Client: How does a binder grip a surface where greasy side chains lie among charges and exposed backbone? The target is ribosome-binding factor A from a candidate division Zixibacteria bacterium.

Target sequence: MREFSRKDRLSDQIKRETADILQNVLKDPRIGFVTITDVELTNDLRYAKIFYSVLGDESEKAQTGKALSNSLGVIQSELARRLNIRKAPLISFHLDTSAEYGAKMEKLFKKIEEERNERDDEGNSSRE

Starting minibinder, 91 residues: DLEELLKILERFAYILEDQVQNFRKKSGGDSDESLKKLFEEIEKRVENVYELKDKGTKESLKRALRSLKEAYRKARRLSRYIRRALRRRNQ

Predicted complex (target, then binder):
């Protein structure tokens, strides 16, 4: 049984509205290619950590982070307007790293390959 | 663990698909055939991974593993391609 709290509903709304703001209000190409991956809202609903991802190298991630930081006031203001609540959460942007995905993936690929090779070695390597 | 690997790749494919759609919007429609083909290849591989996972056989899991590695490699190529396209527009 799934339950949706007020916190969960507001977090989802922040995710949708922030993504729309980045795509349609801010016309910066570096911001427009940001994917909002998660929103962590405090229990008192006063602070929202907005996680984003950029597929690119460290230079591209840095440029995107700076662009988001420079636009934070505009994003905050527009989000507050769209949420239409007295006290909109203060937002902050946090990189959801693609380097972490890559490293995790390579570790998992290695582990799976080693498990497969051990099975194959047991079957084949005893020929001599 | 294959289930963890599939979760990671699903999230990566979601991110990539979202970024691809946003690039198409900002280009005023997709006129680059090479980019379109690369998007379609990644989407097809992700869908095939779901099908192979649902079968749950030893052979389907081996194919899912290979397809995931190839989808990951293609997603990195797409990311570089998108960055180059953005740089050309901003010069």
């Amino acid at each position: 049984m799934r339950e949706f709290s007020r916190k969960d509903r507001l977090s989802d709304q922040i995710k949708r509205e922030t993504a729309d703001i980045l795509q349609n209000v801010l016309k910066d190409p570096r911001i427009g290619f940001v994917t909002i991956t998660d929103v962590e809202l405090t229990n008192d609903l006063r602070y929202a950590k907005i996680f984003y991802s950029v597929l690119g190298d460290e230079s591209e991630k840095a440029q995107t982070g700076k662009a988001l930081s420079n636009s934070l006031g505009v994003i905050q203001s527009e989000l507050a307007r769209r949420l239409n609540i007295r006290k909109a959460p203060l937002i902050s942007f946090h990189l959801d790293t693609s380097a972490e995905y890559g490293a995790k993936m390579e570790k998992l690929f290695k582990k799976i390959e080693e498990e497969r090779n051990e099975r194959d070695d047991e079957g084949n390597s005893s020929r001599e | 663990d294959l289930e963890e690997l599939l979760k990671i790749l699903e999230r990566f494919a979601y991110i990539l698909e979202d970024q691809v759609q946003n690039f198409r919007k900002k280009s005023g429609g997709d006129s680059d055939e090479s980019l379109k083909k690369l998007f379609e290849e990644i989407e097809k591989r992700v869908e095939n991974v779901y099908e192979l996972k649902d079968k749950g056989t030893k052979e389907s899991l081996k194919r899912a593993l290979r397809s995931l590695k190839e989808a990951y490699r293609k997603a990195r190529r797409l990311s570089r391609y998108i960055r180059r396209a953005l740089r050309r527009r901003n010069q």

Consultant: It has to cover nonpolar patches without stranding polar groups away from water. Here the binder's first and third helices face the target. All structures and outcomes we discuss are computed, not measured.

Client: Would F12M with N22Q hurt how this binder sticks?

Consultant: No, it's predicted to help. In helix 1, F12 has no lasting contact, whereas M12 reaches target Y101. Q22 keeps asparagine's contact with target Q23, adds F33 and hydrogen-bonds to the V34 backbone, though binder K26 loses target G32. Better reach may explain the gain, but neither mutation is isolated. This variant becomes the template.

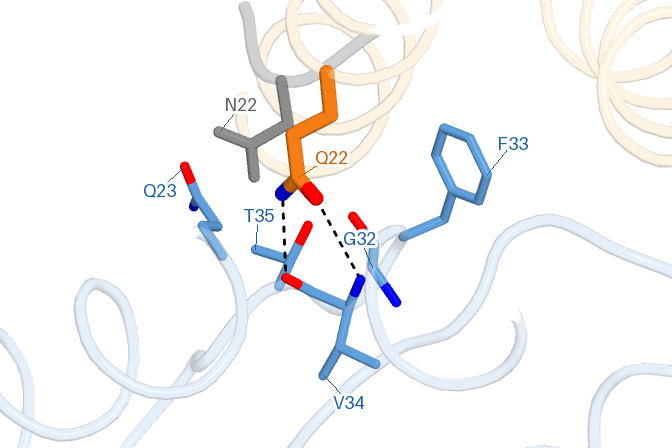
N22Q near target Q23, F33 and V34, with the old side chain gray, the new one orange and target residues blue. Throughout, dashed lines are the polar contacts of just the one model drawn; some don't hold up in repeat predictions, and the text doesn't count them.

Client: Is it true that K58E would leave binding unaffected?

Consultant: No, predicted binding rises. K58, in helix 3, forms a salt bridge with target E113 but sits near the positive R116. Glutamate has no steady partner, so relief of repulsion may outweigh the lost bridge. K58E joins the template.

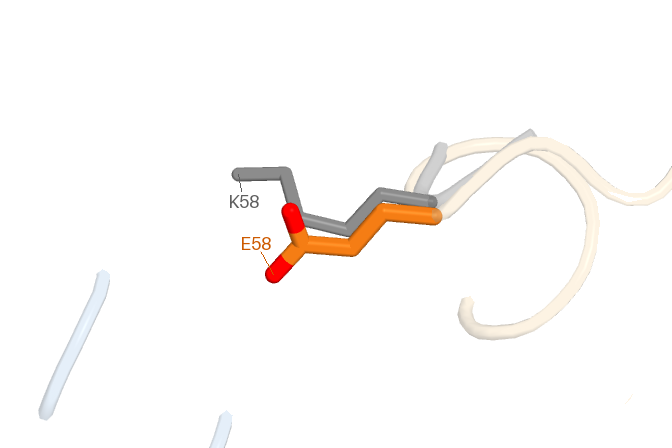
K58E, with the old binder laid onto the new pose and no target residue close enough to draw.

Client: If the binder carried D1L, would binding get stronger?

Consultant: No, it's expected to weaken. The aspartate at the binder's tip is free of the target, while leucine meets target I112, and binder E58 gains target F109. Those additions don't explain the drop. D1 stays.

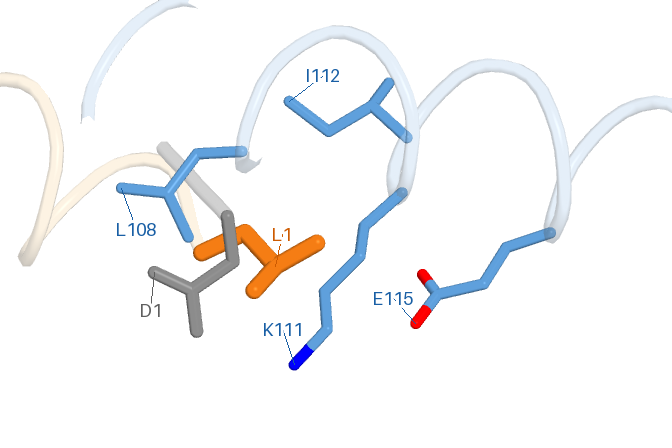
D1L near target L108 and I112, with the old binder laid onto the new pose.

Client: Summarise the consequence of K62Y with R83L.

Consultant: Enhanced binding, as modelled. Both lie in helix 3. Y62 rests against target F109, as lysine does, while binder L65 loses that contact. L83 gives up arginine's salt bridge to target E60 and hydrogen bond to the L55 backbone, keeping F33 and adding G32. Less polar side chains plausibly suit these phenylalanines, though the credit is shared. Both enter the template.

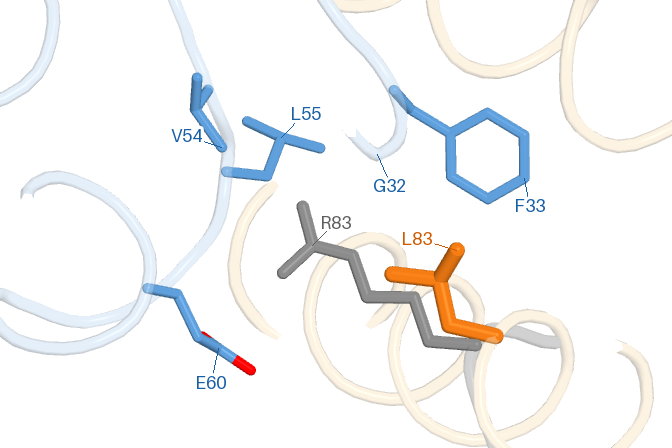
R83L near target G32, F33, L55 and E60.

Client: Would Y72H hurt?

Consultant: Yes, it's predicted to hurt badly. Y72, in helix 3, lies against target L55 and A99. Histidine only grazes L55, so the smaller, more polar ring probably leaves that patch poorly covered. Tyrosine stays.

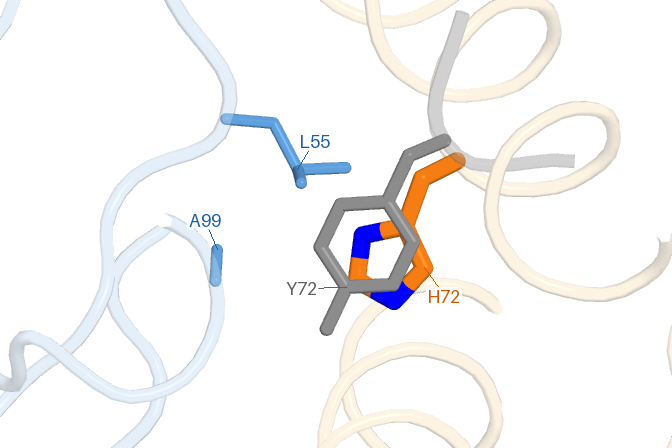
Y72H beside target L55 and A99.

Client: Would D1L with R76L leave binding unaffected?

Consultant: No, computed binding drops sharply. L1 finds no partner this time. In helix 3, L76 touches target L55 and G56 but cannot make arginine's hydrogen bond to the L55 backbone. Binder S79 gains target F33. Since D1L alone costs less, the missing bond probably adds to the damage. Neither is kept.

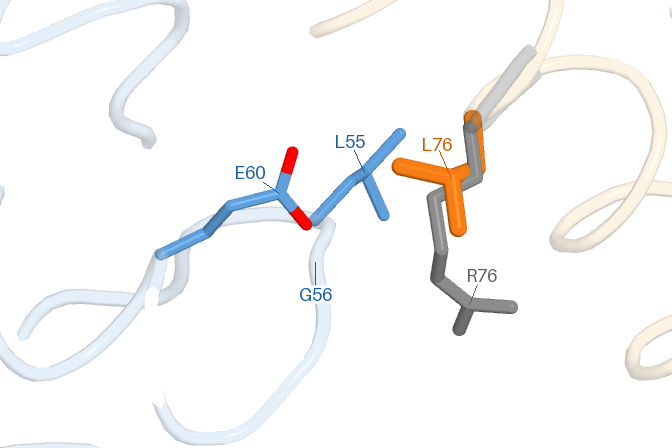
R76L near target L55, G56 and E60.

Client: With L65R, would binding get stronger?

Consultant: No, it should weaken. L65, in helix 3, nestles against target G102, M105 and E106. Arginine instead bridges to E106 and touches F109, while helix 1 gains some contacts and its Y14 loses target T35. The charge pair apparently can't replace leucine's fit, so L65 stays.

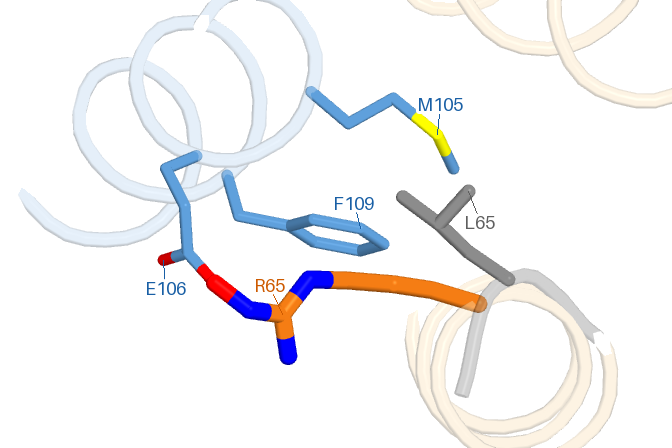
L65R near target M105, E106 and F109, with the old binder laid onto the new pose.

Client: What is the consequence of F23L?

Consultant: Greatly reduced binding, by prediction. Either side chain at this helix 1 position meets target F33, but with leucine, binder I82 loses F33, despite gains elsewhere. The aromatic ring may hold the cluster around F33 together. F23 stays.

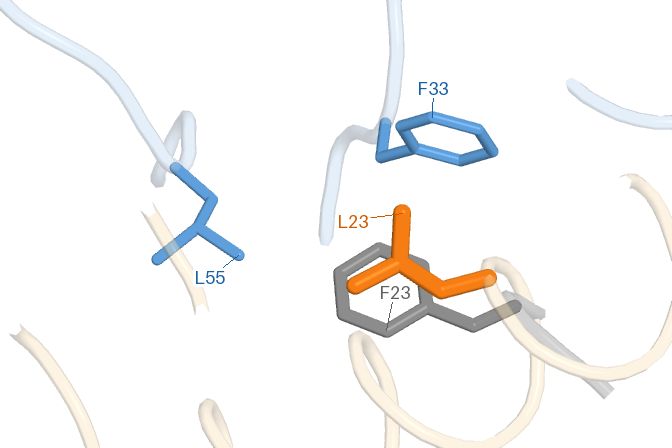
F23L beside target F33 and L55.

Client: Would V49I hurt?

Consultant: Yes, it's expected to. Neither residue has a lasting target contact from this helix 2 position, so the interface offers no explanation. Valine stays.

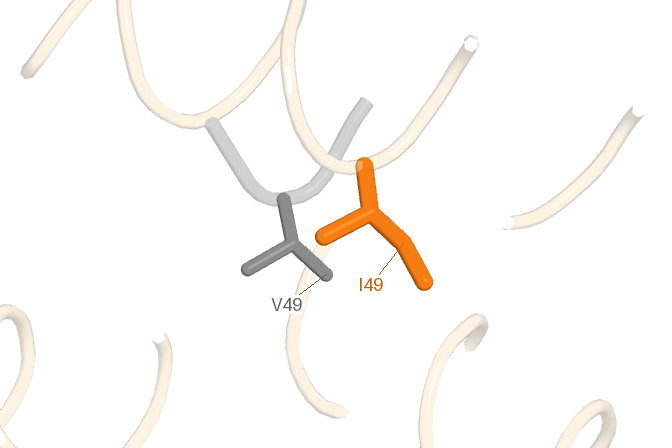
V49I, with no target residue near enough to draw.

Client: Is it true that Y14W with Q22R would change nothing?

Consultant: No, predicted binding falls steeply. In the template's helix 1, Y14 touches target K15 and T35, and Q22 bonds to the target's V34 backbone. The variant can't be placed reliably, so its contacts are unknown. Either larger side chain might crowd the site, and both are dropped.

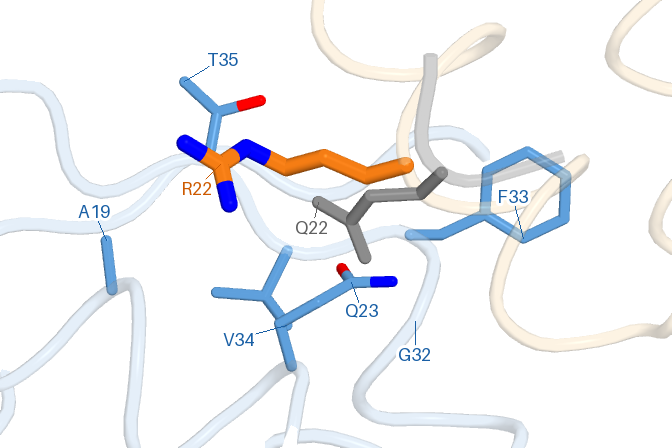
Q22R near target Q23, F33 and V34.

Client: If the binder carried L5I and S79K, would binding strengthen?

Consultant: No, it should stay about the same. I5, in helix 1, keeps leucine's contact with target M105. In helix 3, S79 just brushes target F33, whereas lysine lies against it, bonds to the L55 backbone and bridges to E60. The cost of immobilising a flexible, well-hydrated lysine might offset those gains. The template is unchanged.

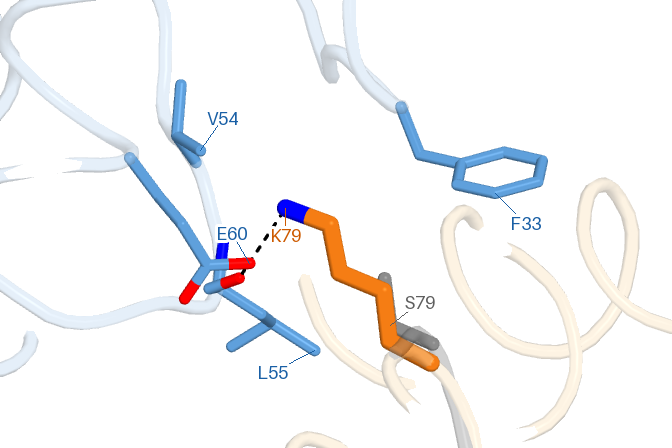
S79K near target F33, L55 and E60.

Client: Summarise R80M with I82N.

Consultant: Much weaker binding is predicted. In helix 3, R80 skims target E60, and methionine settles against G56 and E60. But N82 loses isoleucine's contact with target F33, and binder L65 loses target G102. Uncovering F33 is a plausible cause, though not isolated. Neither carries forward.

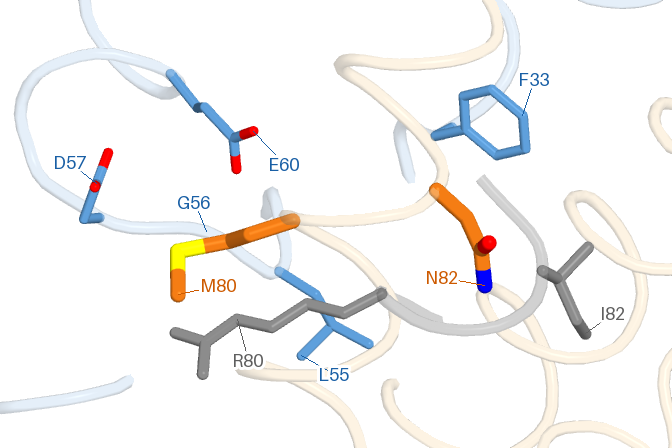
R80M and I82N near target F33, G56 and E60.

Client: Would Q19M with R66L hurt?

Consultant: No, the predictions show no real effect. In helix 1, M19 trades glutamine's hydrogen bonds to target T35 and the F33 backbone for nonpolar contact with F33, V34 and L55. In helix 3, L66 forfeits arginine's salt bridges to target E106 and E113. Gains and losses may cancel, and the template stands.

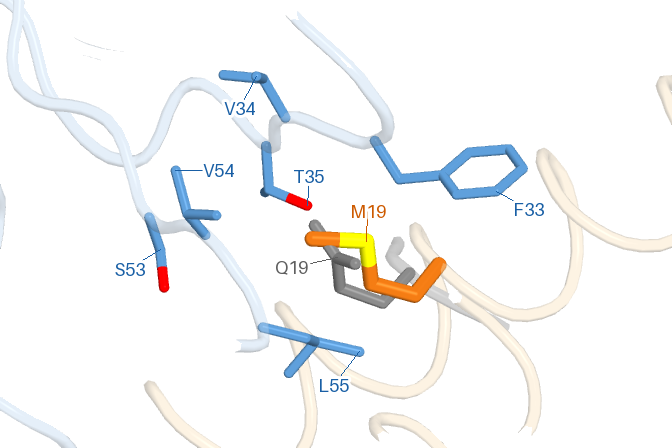
Q19M near target F33, V34, T35 and L55.

Client: Would R66W with K69R leave binding unaffected?

Consultant: No, modelled binding drops. R69, in helix 3, preserves lysine's salt bridge to target E106. Tryptophan loses R66's bridges and finds no replacement, while binder L65 loses target G102. The lost charge may matter, though the previous variant tolerates that loss. Neither is retained.

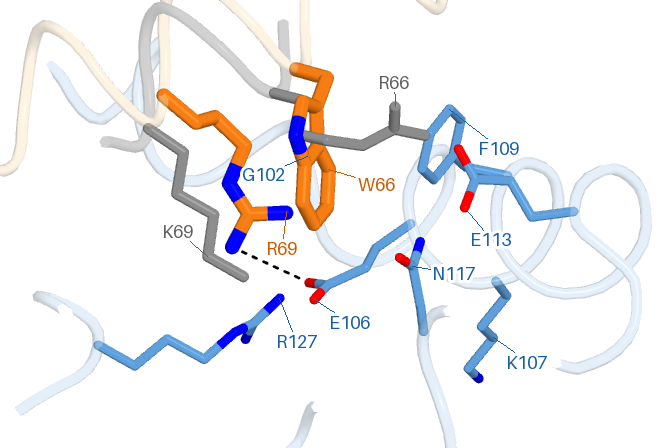
R66W and K69R near target E106, F109 and E113.

Client: Would M12D with R80E make binding stronger?

Consultant: No, it's predicted to weaken greatly. In the template, M12 lies against target S98 and A99, and R80 is at the edge of target E60. The variant's placement is too uncertain to read contacts from. Burying aspartate or putting glutamate near E60 could each be costly. Both are discarded.

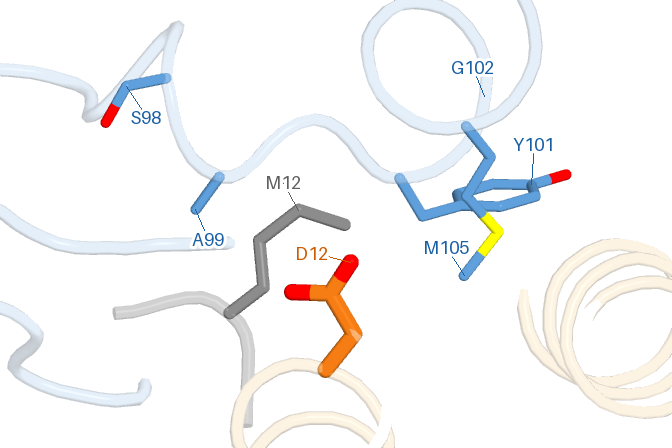
M12D near target S98, A99 and Y101.

Client: And the consequence of K26R with R66L?

Consultant: Sharply reduced computed binding. R26, in helix 1, touches target F33 as lysine does. L66 exchanges the salt bridges for target F109, and binder L5, R11 and L65 lose target M105, S98 and G102 respectively. R66L is neutral alongside Q19M, so either K26R is harmful or Q19M compensates there. The template stays.

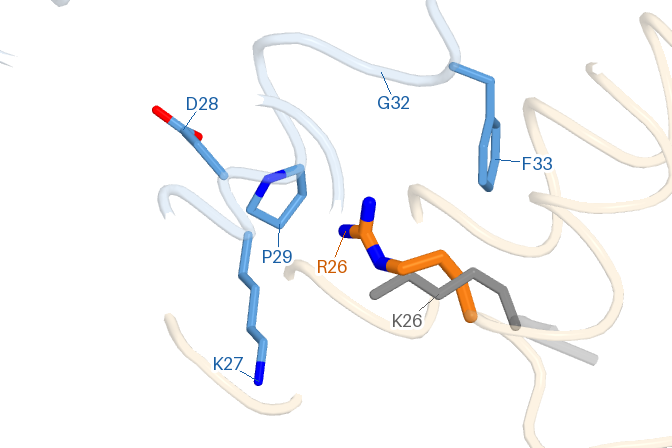
K26R near target P29, G32 and F33.

Client: Would D18S with L65F hurt?

Consultant: Yes, heavily, according to the prediction. S18, in helix 1, keeps aspartate's hydrogen bond to target T35, and F65 has the same partners as leucine. Helix 1 gains contacts with target K104 and M105, while its R11 loses target S98. These shifts don't clearly explain so large a loss. Neither is kept.

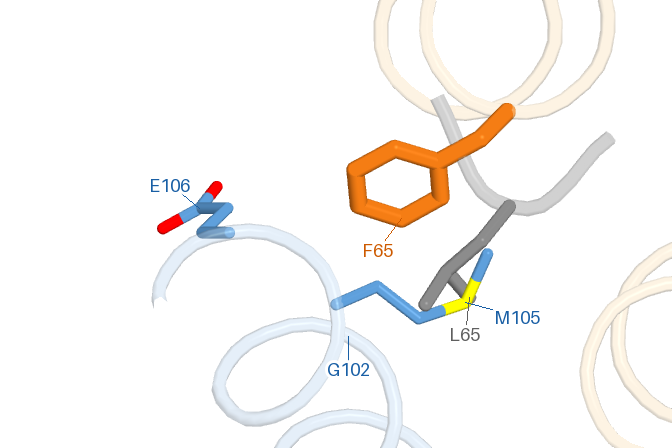
L65F against target G102, M105 and E106.

Client: Is it true that L5Q with D18V would leave binding unaffected?

Consultant: No, a large drop is predicted, with no trustworthy arrangement of the complex. The template's L5 touches target M105, and its D18 hydrogen-bonds to target T35. Glutamine is more polar, and valine's side chain cannot hydrogen-bond, so either mismatch might be responsible. Both are set aside.

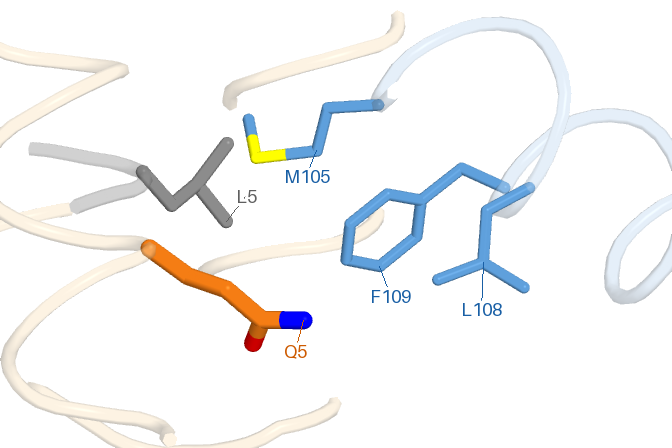
L5Q near target M105, L108 and F109.

Client: Which design comes out best overall?

Consultant: The one carrying F12M, N22Q, K58E, K62Y and R83L. Its predicted binding is far better than the starting design's, and its interface is modelled with confidence.

Final sequence: DLEELLKILERMAYILEDQVQQFRKKSGGDSDESLKKLFEEIEKRVENVYELKDKGTEESLYRALRSLKEAYRKARRLSRYILRALRRRNQ

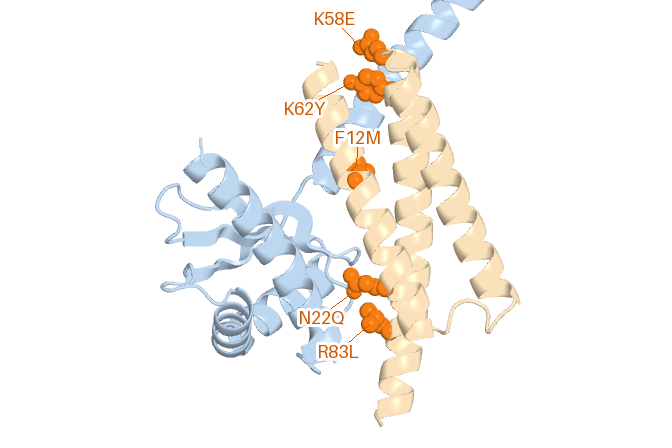
The final complex, with the target pale blue, the binder pale orange and side chains that differ from the start as orange spheres.

Client: So what does this target want from a binder?

Consultant: The predictions favor nonpolar cover at three places. Target F33 is surrounded by binder F23, I82 and L83. Target L55 and A99 take the large ring of binder Y72, with M12 also against A99. Along the target helix, M105 takes binder L5 and L65, and F109 takes Y62.

Between these, they favor polar side chains that reach a partner: binder Q22 and R76 to the backbone of target V34 and L55, and binder D18 to target T35. Binder R11 pairs with target D38 and D96, and binder R66 and K69 with target E106, though R66 is not always needed. Binder position 58 does better with glutamate than lysine.

They disfavor shrinking the aromatics at binder positions 23 and 72 or putting arginine at 65 and, less certainly, polar residues at 5 and 82 or an acid at 12. Extra contacts alone, even salt bridges, don't ensure better predicted binding.